Biochemist: A phenylalanine sits on a strand of our target, the eukaryotic U6 snRNA-associated Sm-like protein LSm6, with charged residues nearby. The binder is an antibody Fv.

The target sequence is: MSLRKQTPSDFLKQIGRPVVVKLNSGVDYRGVLACLDGYMNIALEQTEEYVNGQLKNKYGDAFIRGNNVLYISTQKRRM

The starting design is: VH: QVQLVQSGAEVKKPGASVKVSCKASGYSLDGLIIHWVRQAPGQGLEWMGYIVLESGLTKYNEKFRGKATMTSDTSASTAYMELSSLRSDDTAVYYCARWDPGIQGLDYWGQGTTVTVSS VL: DIVMTQSPSTLSASVGDRVTITCKASQDVKDNLAWYQQKPGKAPKLLISDATTLQSGVPSRFSGSGSGTEFTLTISSLQPDDFATYFCQQNKKSPRTFGQGTKLEIK

Computed backbone of the complex, before any changes:
């Protein structure tokens, strides 16, 4: 399956809603999408870091550089 | 260690604008998130919004949308906040502060910039 | 907006006293609460983050407790340096809101 490159316009409707941001490293960040730009730089709120499905850290407000983002998902972030 | 140094006090007339600067320096500036907080004379603290320094991403308290414009100059490690159409009730001390995601708090604050709006 | 209500608004106390300041949120903020100390003419200083985590360099006489909608800042034995105004802030939802402050005065 080809991973289609996501663009910021794909997620404008999701500002203010829960998302999962998967990084190239395999780490997931779950939180509320606050803002993003044309480079997929992301401001995330109520942010939780998951590694191998396990909650590792809570960050509140966080910034994720677009070059580290593999994809963004709208899956529920409740455990 | 991070230091935030703000621009000096400003006295303005109603209807004018003002641009407050917040220059960051220190050990780790990567991914720096700067919050702006105001304090009217004798009053408490009011959150205005934040900006991610390196990307210019912003989030505003909706109360200040249209009043405040936050920008950044990454090459100068400086965040800016411009207040437009000033009124006397915009008189306040304006602080910038660093948000640390690991701490989940505003751990370094600028010294504050007093903006006085009087006719 | 989540309203943060502090009590008392003003507290008079003596050196050596144990003091307690309460902060109530109008909605569940989980542990997303910070406490700040502010002295006249100075920027606020972060004391406690994530409801209970004491910041580096803050004396151990300060402690935080609570979660959800009710939070407490305690100073176990008040020192002269502790007379200041204290603010709580929720950082779960925008707009991030502060309590109105508690002024701690020398009796």
């Amino acid at each position: 399956m080809s991973l289609r490159k996501q663009t910021p316009s794909d997620f404008l409707k999701q500002i203010g809603r829960p998302v999962v941001v998967k990084l190239n490293s395999g780490v997931d960040y779950r939180g509320v999408l606050a803002c993003l730009d044309g480079y997929m730089n992301i401001a995330l709120e109520q942010t939780e870091e998951y590694v191998n499905g396990q909650l590792k850290n809570k960050y509140g407000d966080a910034f994720i550089r677009g070059n580290n983002v593999l994809y963004i998902s709208t899956q529920k972030r409740r455990m | 260690q991070v230091q935030l140094v703000q621009s000096g006090a400003e006295v303005k007339k109603p209807g004018a604008s003002v641009k407050v600067s917040c220059k960051a320096s220190g050990y780790s500036l990567d991914g720096l998130i700067i919050h702006w907080v105001r304090q009217a004379p004798g009053q408490g603290l009011e959150w205005m919004g934040y900006i991610v320094l390196e990307s210019g991403l912003t989030k505003y308290n909706e109360k200040f949308r249209g009043k405040a414009t936050m920008t950044s100059d990454t090459s100068a490690s400086t965040a800016y906040m411009e207040l437009s159409s000033l009124r006397s009730d915009d008189t306040a001390v304006y602080y910038c502060a660093r948000w640390d995601p690991g701490i989940q708090g505003l751990d370094y604050w600028g010294q504050g910039t007093t903006v006085t709006v009087s006719s | 907006d989540i309203v943060m209500t502090q009590s008392p608004s003003t507290l008079s106390a003596s050196v050596g006293d144990r003091v307690t300041i309460t902060c109530k949120a109008s909605q569940d903020v989980k542990d997303n609460l910070a406490w700040y100390q502010q002295k006249p003419g100075k920027a606020p200083k972060l004391l406690i983050s994530d409801a209970t985590t004491l910041q580096s360099g803050v004396p151990s006489r300060f402690s935080g407790s609570g979660s959800g909608t009710e939070f407490t800042l305690t100073i176990s034995s008040l020192q002269p340096d502790d007379f200041a105004t204290y603010f709580c802030q929720q950082n779960k939802k925008s707009p991030r809101t502060f309590g109105q402050g508690t002024k701690l005065e020398i009796k």

Structural biologist: Structures and outcomes alike are computed rather than measured, with each mutation's effect inferred from a predicted interface. Numbering is sequential along each chain. H: and L: mark the binder's heavy and light chains, and unprefixed residues are the target's.

Biochemist: Say we put arginine in place of H:Glu54, in CDR-H2. Gain, loss, or no real change in binding?

Structural biologist: A large predicted loss. The glutamate rests against Phe63 and forms a salt bridge with Arg65. With arginine there is no reliable bound pose, probably because attraction to Arg65 becomes repulsion.

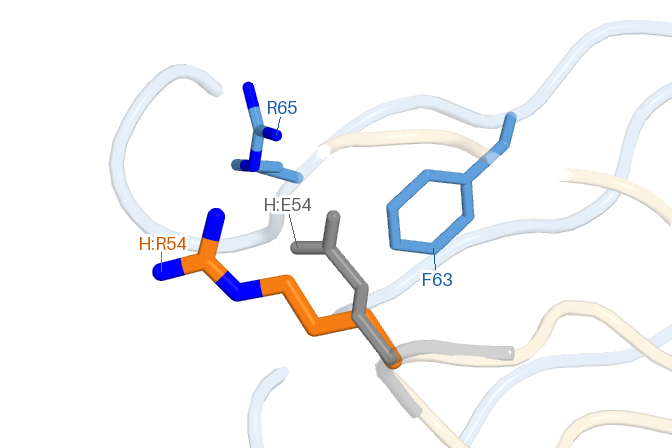
Arginine (orange) in place of H:Glu54 (gray) is overlaid on the earlier pose, with target residues Phe63 and Arg65 in blue. Dashes in these pictures mark polar contacts in a single prediction; the description keeps to bonds found in a majority of the models.

Biochemist: With tyrosine in place of L:Ser94, in CDR-L3, would the binder hold on more firmly?

Structural biologist: No, far less firmly, by prediction. The serine only grazes Glu45, yet the tyrosine variant cannot be placed with confidence. There may be too little room for a ring.

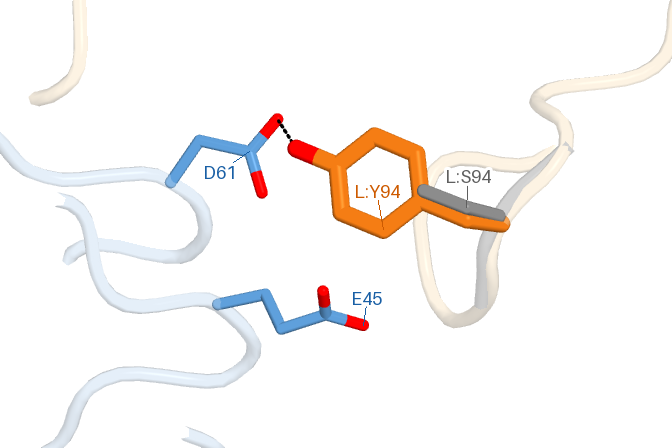
Tyrosine in place of L:Ser94 is shown with Glu45 and Asp61.

Biochemist: Tell me whether arginine in place of H:Pro101, in CDR-H3, leaves binding better or worse.

Structural biologist: Better, as modelled, and this becomes the best design so far. Proline lies against Tyr59. Arginine keeps that contact and adds a hydrogen bond to Tyr29, so its long reach and polar tip probably account for the gain.

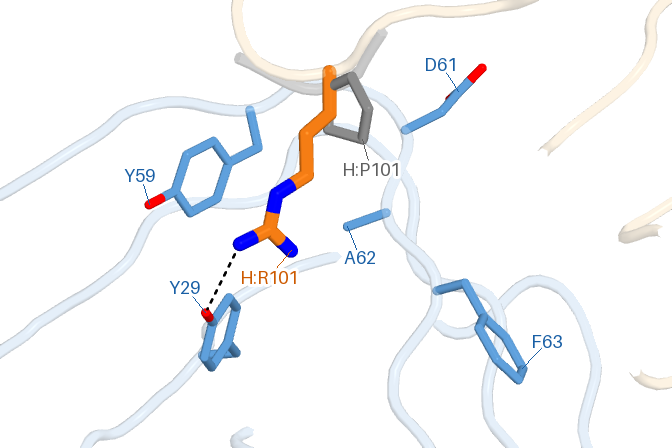
Arginine in place of H:Pro101 is shown with Tyr29, Tyr59 and Asp61.

Biochemist: With glycine in place of H:Gln104, in the same loop, would you call the binder stronger or weaker?

Structural biologist: Weaker, the prediction says. Glutamine leans on Tyr59 and hydrogen-bonds to the Gly60 backbone, whereas glycine makes no lasting contact. The bond from H:Arg101 to Tyr29 also goes, perhaps because glycine loosens the loop.

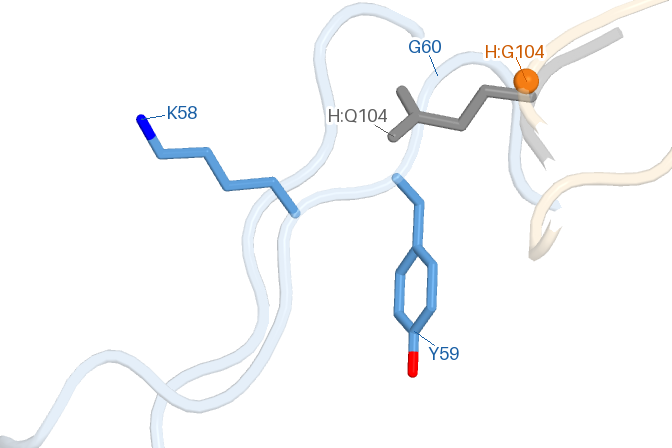
Glycine in place of H:Gln104 is shown with Lys58, Tyr59 and Gly60.

Biochemist: How would binding shift with leucine in place of H:Arg101?

Structural biologist: It is predicted to weaken sharply. Arginine's contacts with Tyr29 and Tyr59 give way to an uncertain pose. Leucine cannot hydrogen-bond to Tyr29, but neither can the original proline, so that alone does not explain so large a drop.

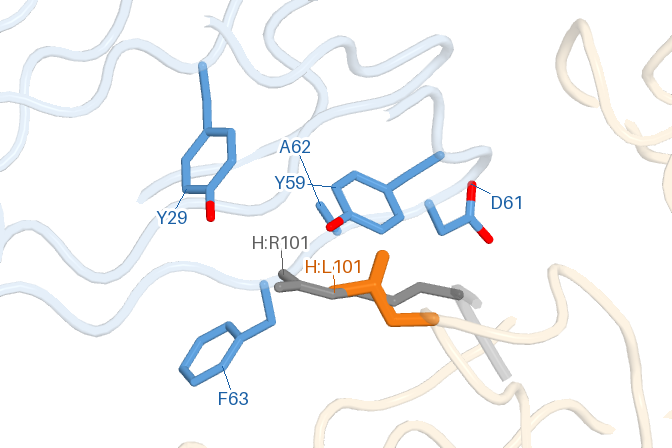
Leucine in place of H:Arg101 is shown with Tyr29, Tyr59 and Asp61.

Biochemist: How does the variant with serine in place of L:Arg96 fare against the best design so far?

Structural biologist: It fares far worse in the prediction. This CDR-L3 arginine forms salt bridges with both Glu45 and Asp61, and with serine no dependable complex emerges. A short, neutral side chain presumably leaves those carboxylates without their countercharge.

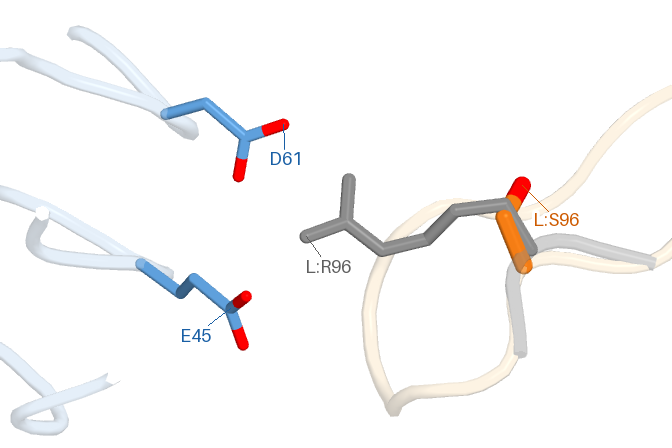
Serine in place of L:Arg96 is overlaid on the earlier pose, beside Glu45 and Asp61.

Biochemist: Say we introduce tryptophan in place of H:Tyr50, in CDR-H2. Gain, loss, or no real change?

Structural biologist: No real change is predicted, so tyrosine stays. Its hydrogen bond to Glu45 is lost, but tryptophan settles against Ala34 and Ala43, and L:Ser94 picks up a hydrogen bond to Glu45. These changes may cancel out.

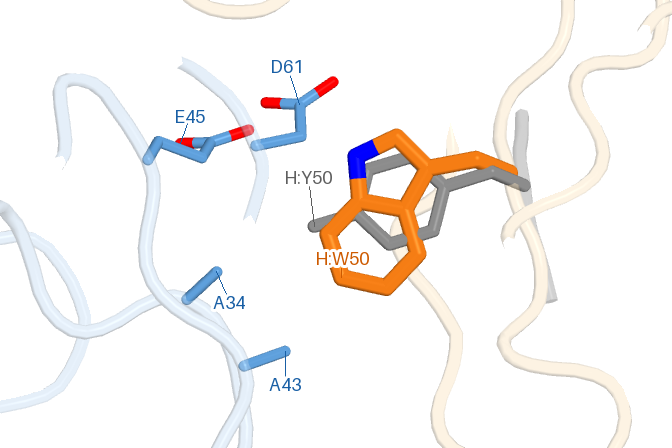
Tryptophan in place of H:Tyr50 is shown with Ala34, Ala43 and Glu45.

Biochemist: With methionine in place of H:Arg101 and tyrosine in place of L:Arg96, would the grip be firmer?

Structural biologist: No, the expected grip is far weaker. The heavy-chain arginine engages Tyr29 and Tyr59, and the light-chain one pairs with Glu45 and Asp61. Without them the pose is unresolved. Losing positive charge near an acidic patch is a plausible cause, but this variant cannot apportion the damage.

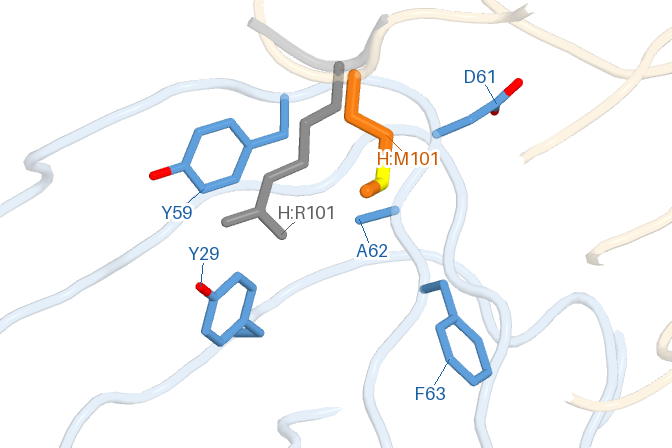
Methionine in place of H:Arg101 is overlaid on the earlier pose, beside Tyr29, Tyr59 and Asp61.

Biochemist: Does aspartate in place of H:Arg101 leave binding better or worse?

Structural biologist: Much worse, as computed. No trustworthy pose remains. Aspartate is probably too short to reproduce arginine's contacts with Tyr29 and Tyr59, and nearby Asp61 may repel it.

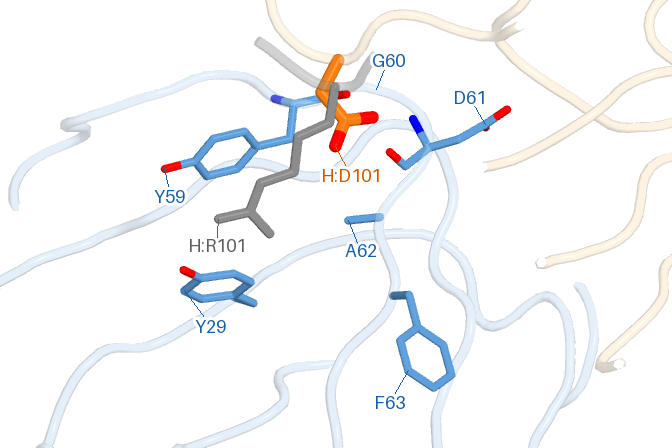
Aspartate in place of H:Arg101 is shown with Tyr29, Tyr59 and Asp61.

Biochemist: Would arginine in place of H:Gln104 make a stronger or weaker binder?

Structural biologist: A stronger one, by prediction, and it is carried forward. The Tyr59 contact survives, the backbone hydrogen bond moves from Gly60 to Lys58, and arginine also lies against Lys58. The longer side chain seems to engage more of this strand while still donating a hydrogen bond.

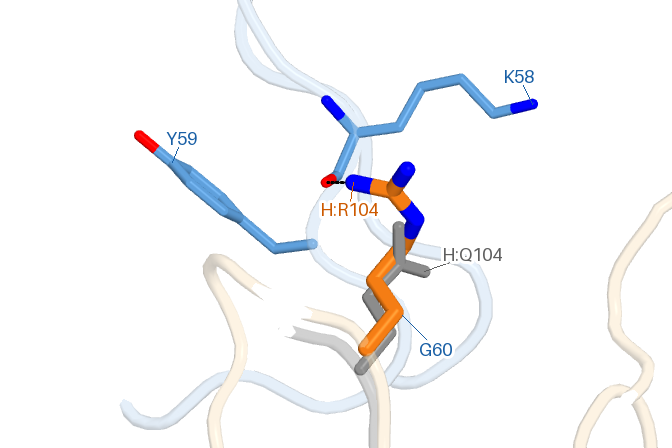
Arginine in place of H:Gln104 is shown with Lys58, Tyr59 and Gly60.

Biochemist: How would binding shift with asparagine in place of H:Asp100 and arginine in place of L:Lys92?

Structural biologist: It is expected to strengthen, and both mutations join the best design so far. In CDR-L3, lysine touches Gln46 and hydrogen-bonds to it through its own backbone; arginine keeps that and adds a side-chain hydrogen bond. Neither residue at H:100, in CDR-H3, contacts the target consistently, though removing a negative charge could matter. Neither mutation can take the credit alone here.

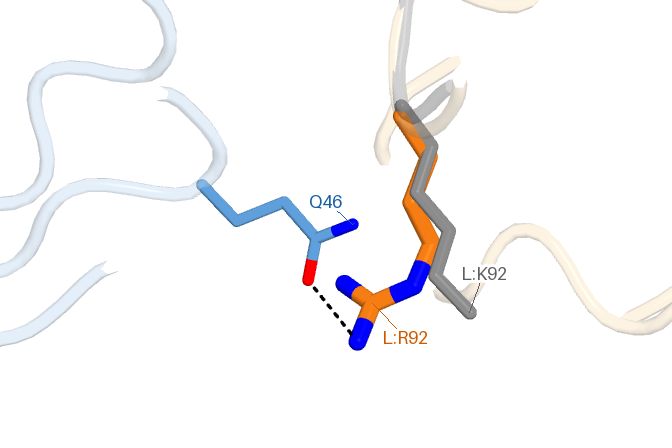
Arginine in place of L:Lys92 is shown with Gln46.

Biochemist: Briefly, how does the variant with asparagine in place of H:Ser28 fare?

Structural biologist: About equally, as modelled, so serine stays. Neither side chain at this CDR-H1 position keeps contact with the target, which probably explains the indifference.

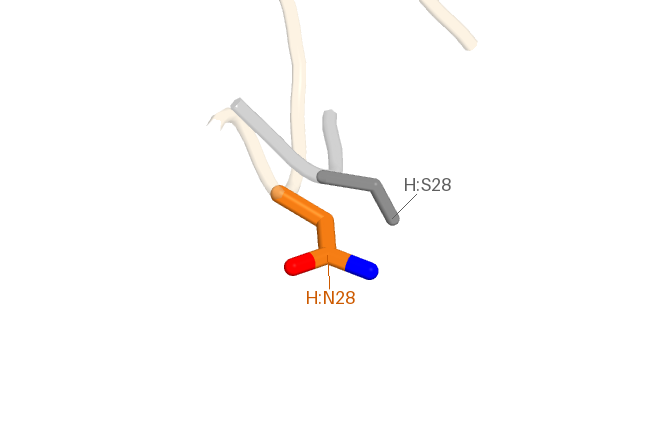
Asparagine in place of H:Ser28 is shown, with no target residue close enough to draw.

Biochemist: Say we put phenylalanine in place of H:Lys59, in CDR-H2. Gain, loss, or no real change?

Structural biologist: A predicted loss. Both side chains merely brush Ala34 and Glu45, but with phenylalanine, H:Leu57 loses its contact with Ala43. The ring may disturb its neighbour, and lysine's charge may suit Glu45 even at a distance.

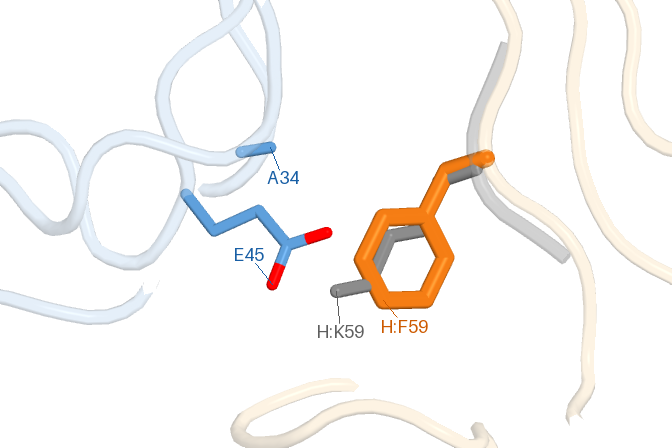
Phenylalanine in place of H:Lys59 is shown with Ala34 and Glu45.

Biochemist: Would the binder hold on more firmly with tyrosine in place of H:Arg101?

Structural biologist: No, far less firmly, according to the prediction. Tyrosine keeps the Tyr59 contact and also presses against Asp61 and Ala62, but the Tyr29 hydrogen bond is gone. Extra packing apparently cannot substitute for arginine's flexible, charged tip.

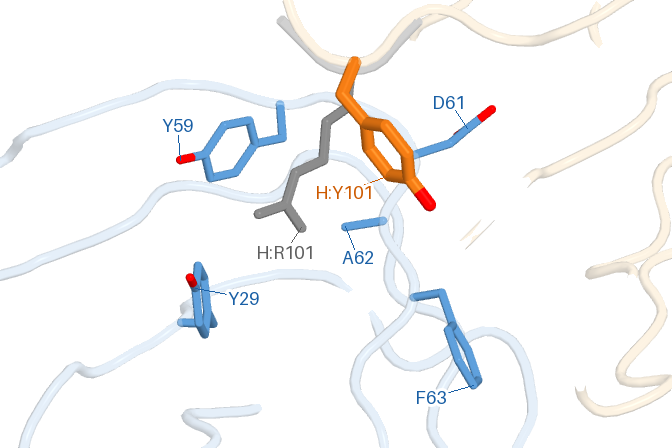
Tyrosine in place of H:Arg101 is shown with Tyr29, Tyr59, Asp61 and Ala62.

Biochemist: Tell me whether arginine in place of H:Ile33, in CDR-H1, leaves binding better or worse.

Structural biologist: Far worse, as computed. Isoleucine nestles against Asp61 and Ala62. Arginine gains a salt bridge with Asp61 and hydrogen bonds to the backbones of Leu44 and Ala62, so the contacts do not explain the result. Burying a bulky charged group may cost more than those bonds repay.

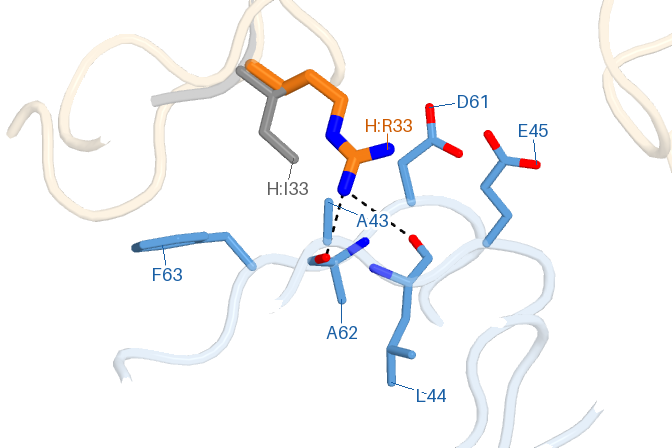
Arginine in place of H:Ile33 is shown with Leu44, Asp61 and Ala62.

Biochemist: With threonine in place of H:Asp30, also in CDR-H1, is the binder stronger or weaker?

Structural biologist: Neither; predicted binding is comparable, and aspartate stays. Its salt bridge with Arg65 dwindles to a glancing contact with threonine. That bridge seems dispensable, perhaps because H:Glu54 also pairs with Arg65.

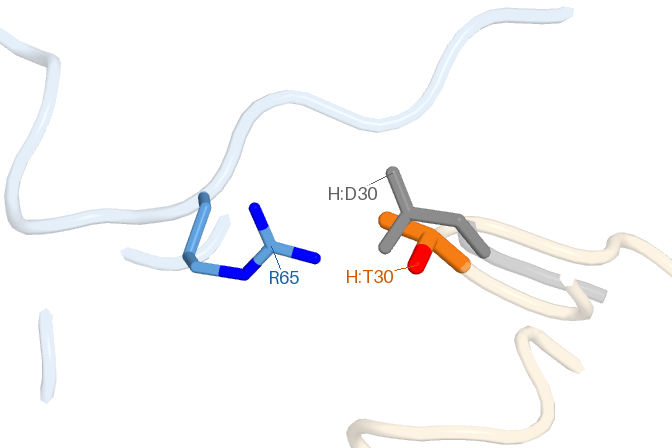
Threonine in place of H:Asp30 is shown with Arg65.

Biochemist: How would binding shift if the binder took on glutamine in place of H:Arg101?

Structural biologist: The prediction is that it weakens. Glutamine touches Tyr59, Asp61 and Ala62 and hydrogen-bonds to the Phe63 backbone. However, the Tyr29 bond disappears, as does the salt bridge between H:Asp30 and Arg65, and the new contacts apparently fail to compensate.

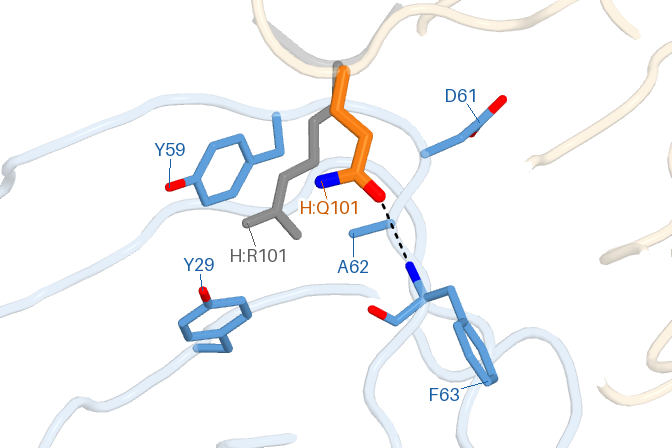
Glutamine in place of H:Arg101 is shown with Tyr29, Tyr59, Asp61, Ala62 and Phe63.

Biochemist: How does the variant with alanine in place of H:Ser55 and lysine in place of L:Arg92 fare?

Structural biologist: About equally in the prediction, so neither mutation is kept. In CDR-H2, alanine sits against Asn41 and Phe63 just as serine does. Lysine gives up the side-chain hydrogen bond to Gln46 while retaining the other contacts, and H:Arg104 loses its bond to the Lys58 backbone. Either those bonds matter little or alanine offsets their loss.

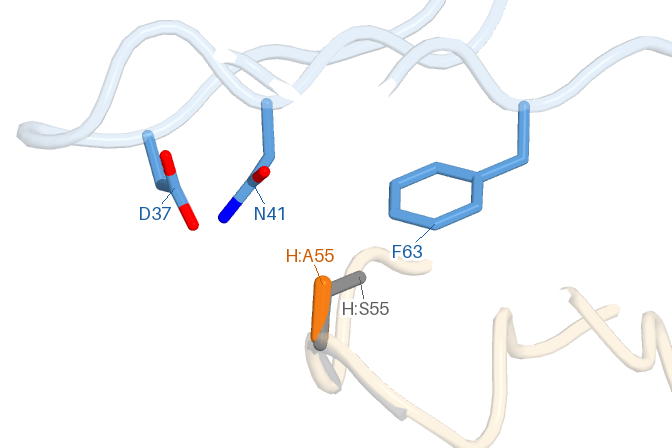
Alanine in place of H:Ser55 is shown with Asp37, Asn41 and Phe63.

Biochemist: Which design comes out best overall?

Structural biologist: The one that adds H:Asn100, H:Arg101, H:Arg104 and L:Arg92 to the starting design. It is predicted to bind far better than the start, with a confidently modelled interface.

Its sequence is: VH: QVQLVQSGAEVKKPGASVKVSCKASGYSLDGLIIHWVRQAPGQGLEWMGYIVLESGLTKYNEKFRGKATMTSDTSASTAYMELSSLRSDDTAVYYCARWNRGIRGLDYWGQGTTVTVSS VL: DIVMTQSPSTLSASVGDRVTITCKASQDVKDNLAWYQQKPGKAPKLLISDATTLQSGVPSRFSGSGSGTEFTLTISSLQPDDFATYFCQQNRKSPRTFGQGTKLEIK

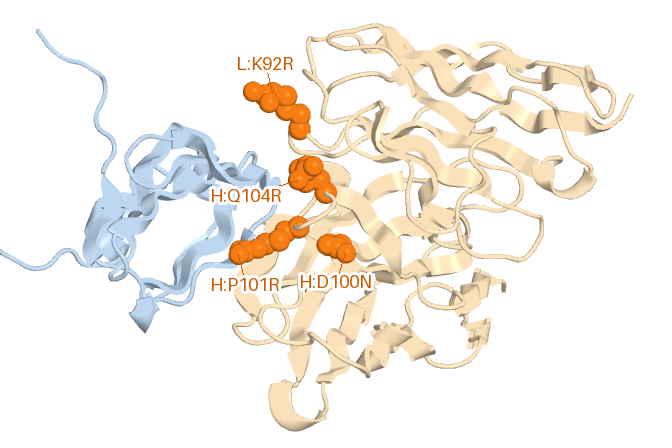
The whole final complex is shown with the target in pale blue, the binder in pale orange and the side chains that differ from the start as orange spheres.

Biochemist: So what does this target want from a binder?

Structural biologist: The predictions favor matched charges: arginine at L:96 for Glu45 and Asp61, and glutamate at H:54 for Arg65. They also favor long hydrogen-bond donors in CDR-H3, with arginine at H:101 reaching Tyr29 and arginine at H:104 lying along Lys58 and Tyr59. Arginine at L:92, beside Gln46, shows a benefit only in company with asparagine at H:100.

Around these, H:Val52 and H:Leu57 cover Phe63, and H:Trp99 lies over Gly60 and Asp61, though no variant tests them. H:28, H:30 and H:50 tolerate the replacements tried, and H:55 may too.

The predictions disfavor reversing the charge at H:54, removing it at L:96, glycine at H:104, and leucine, aspartate, tyrosine or glutamine at H:101. They prefer a small residue at L:94, lysine over phenylalanine at H:59, and nonpolar isoleucine at H:33, where arginine does far worse despite its added bonds.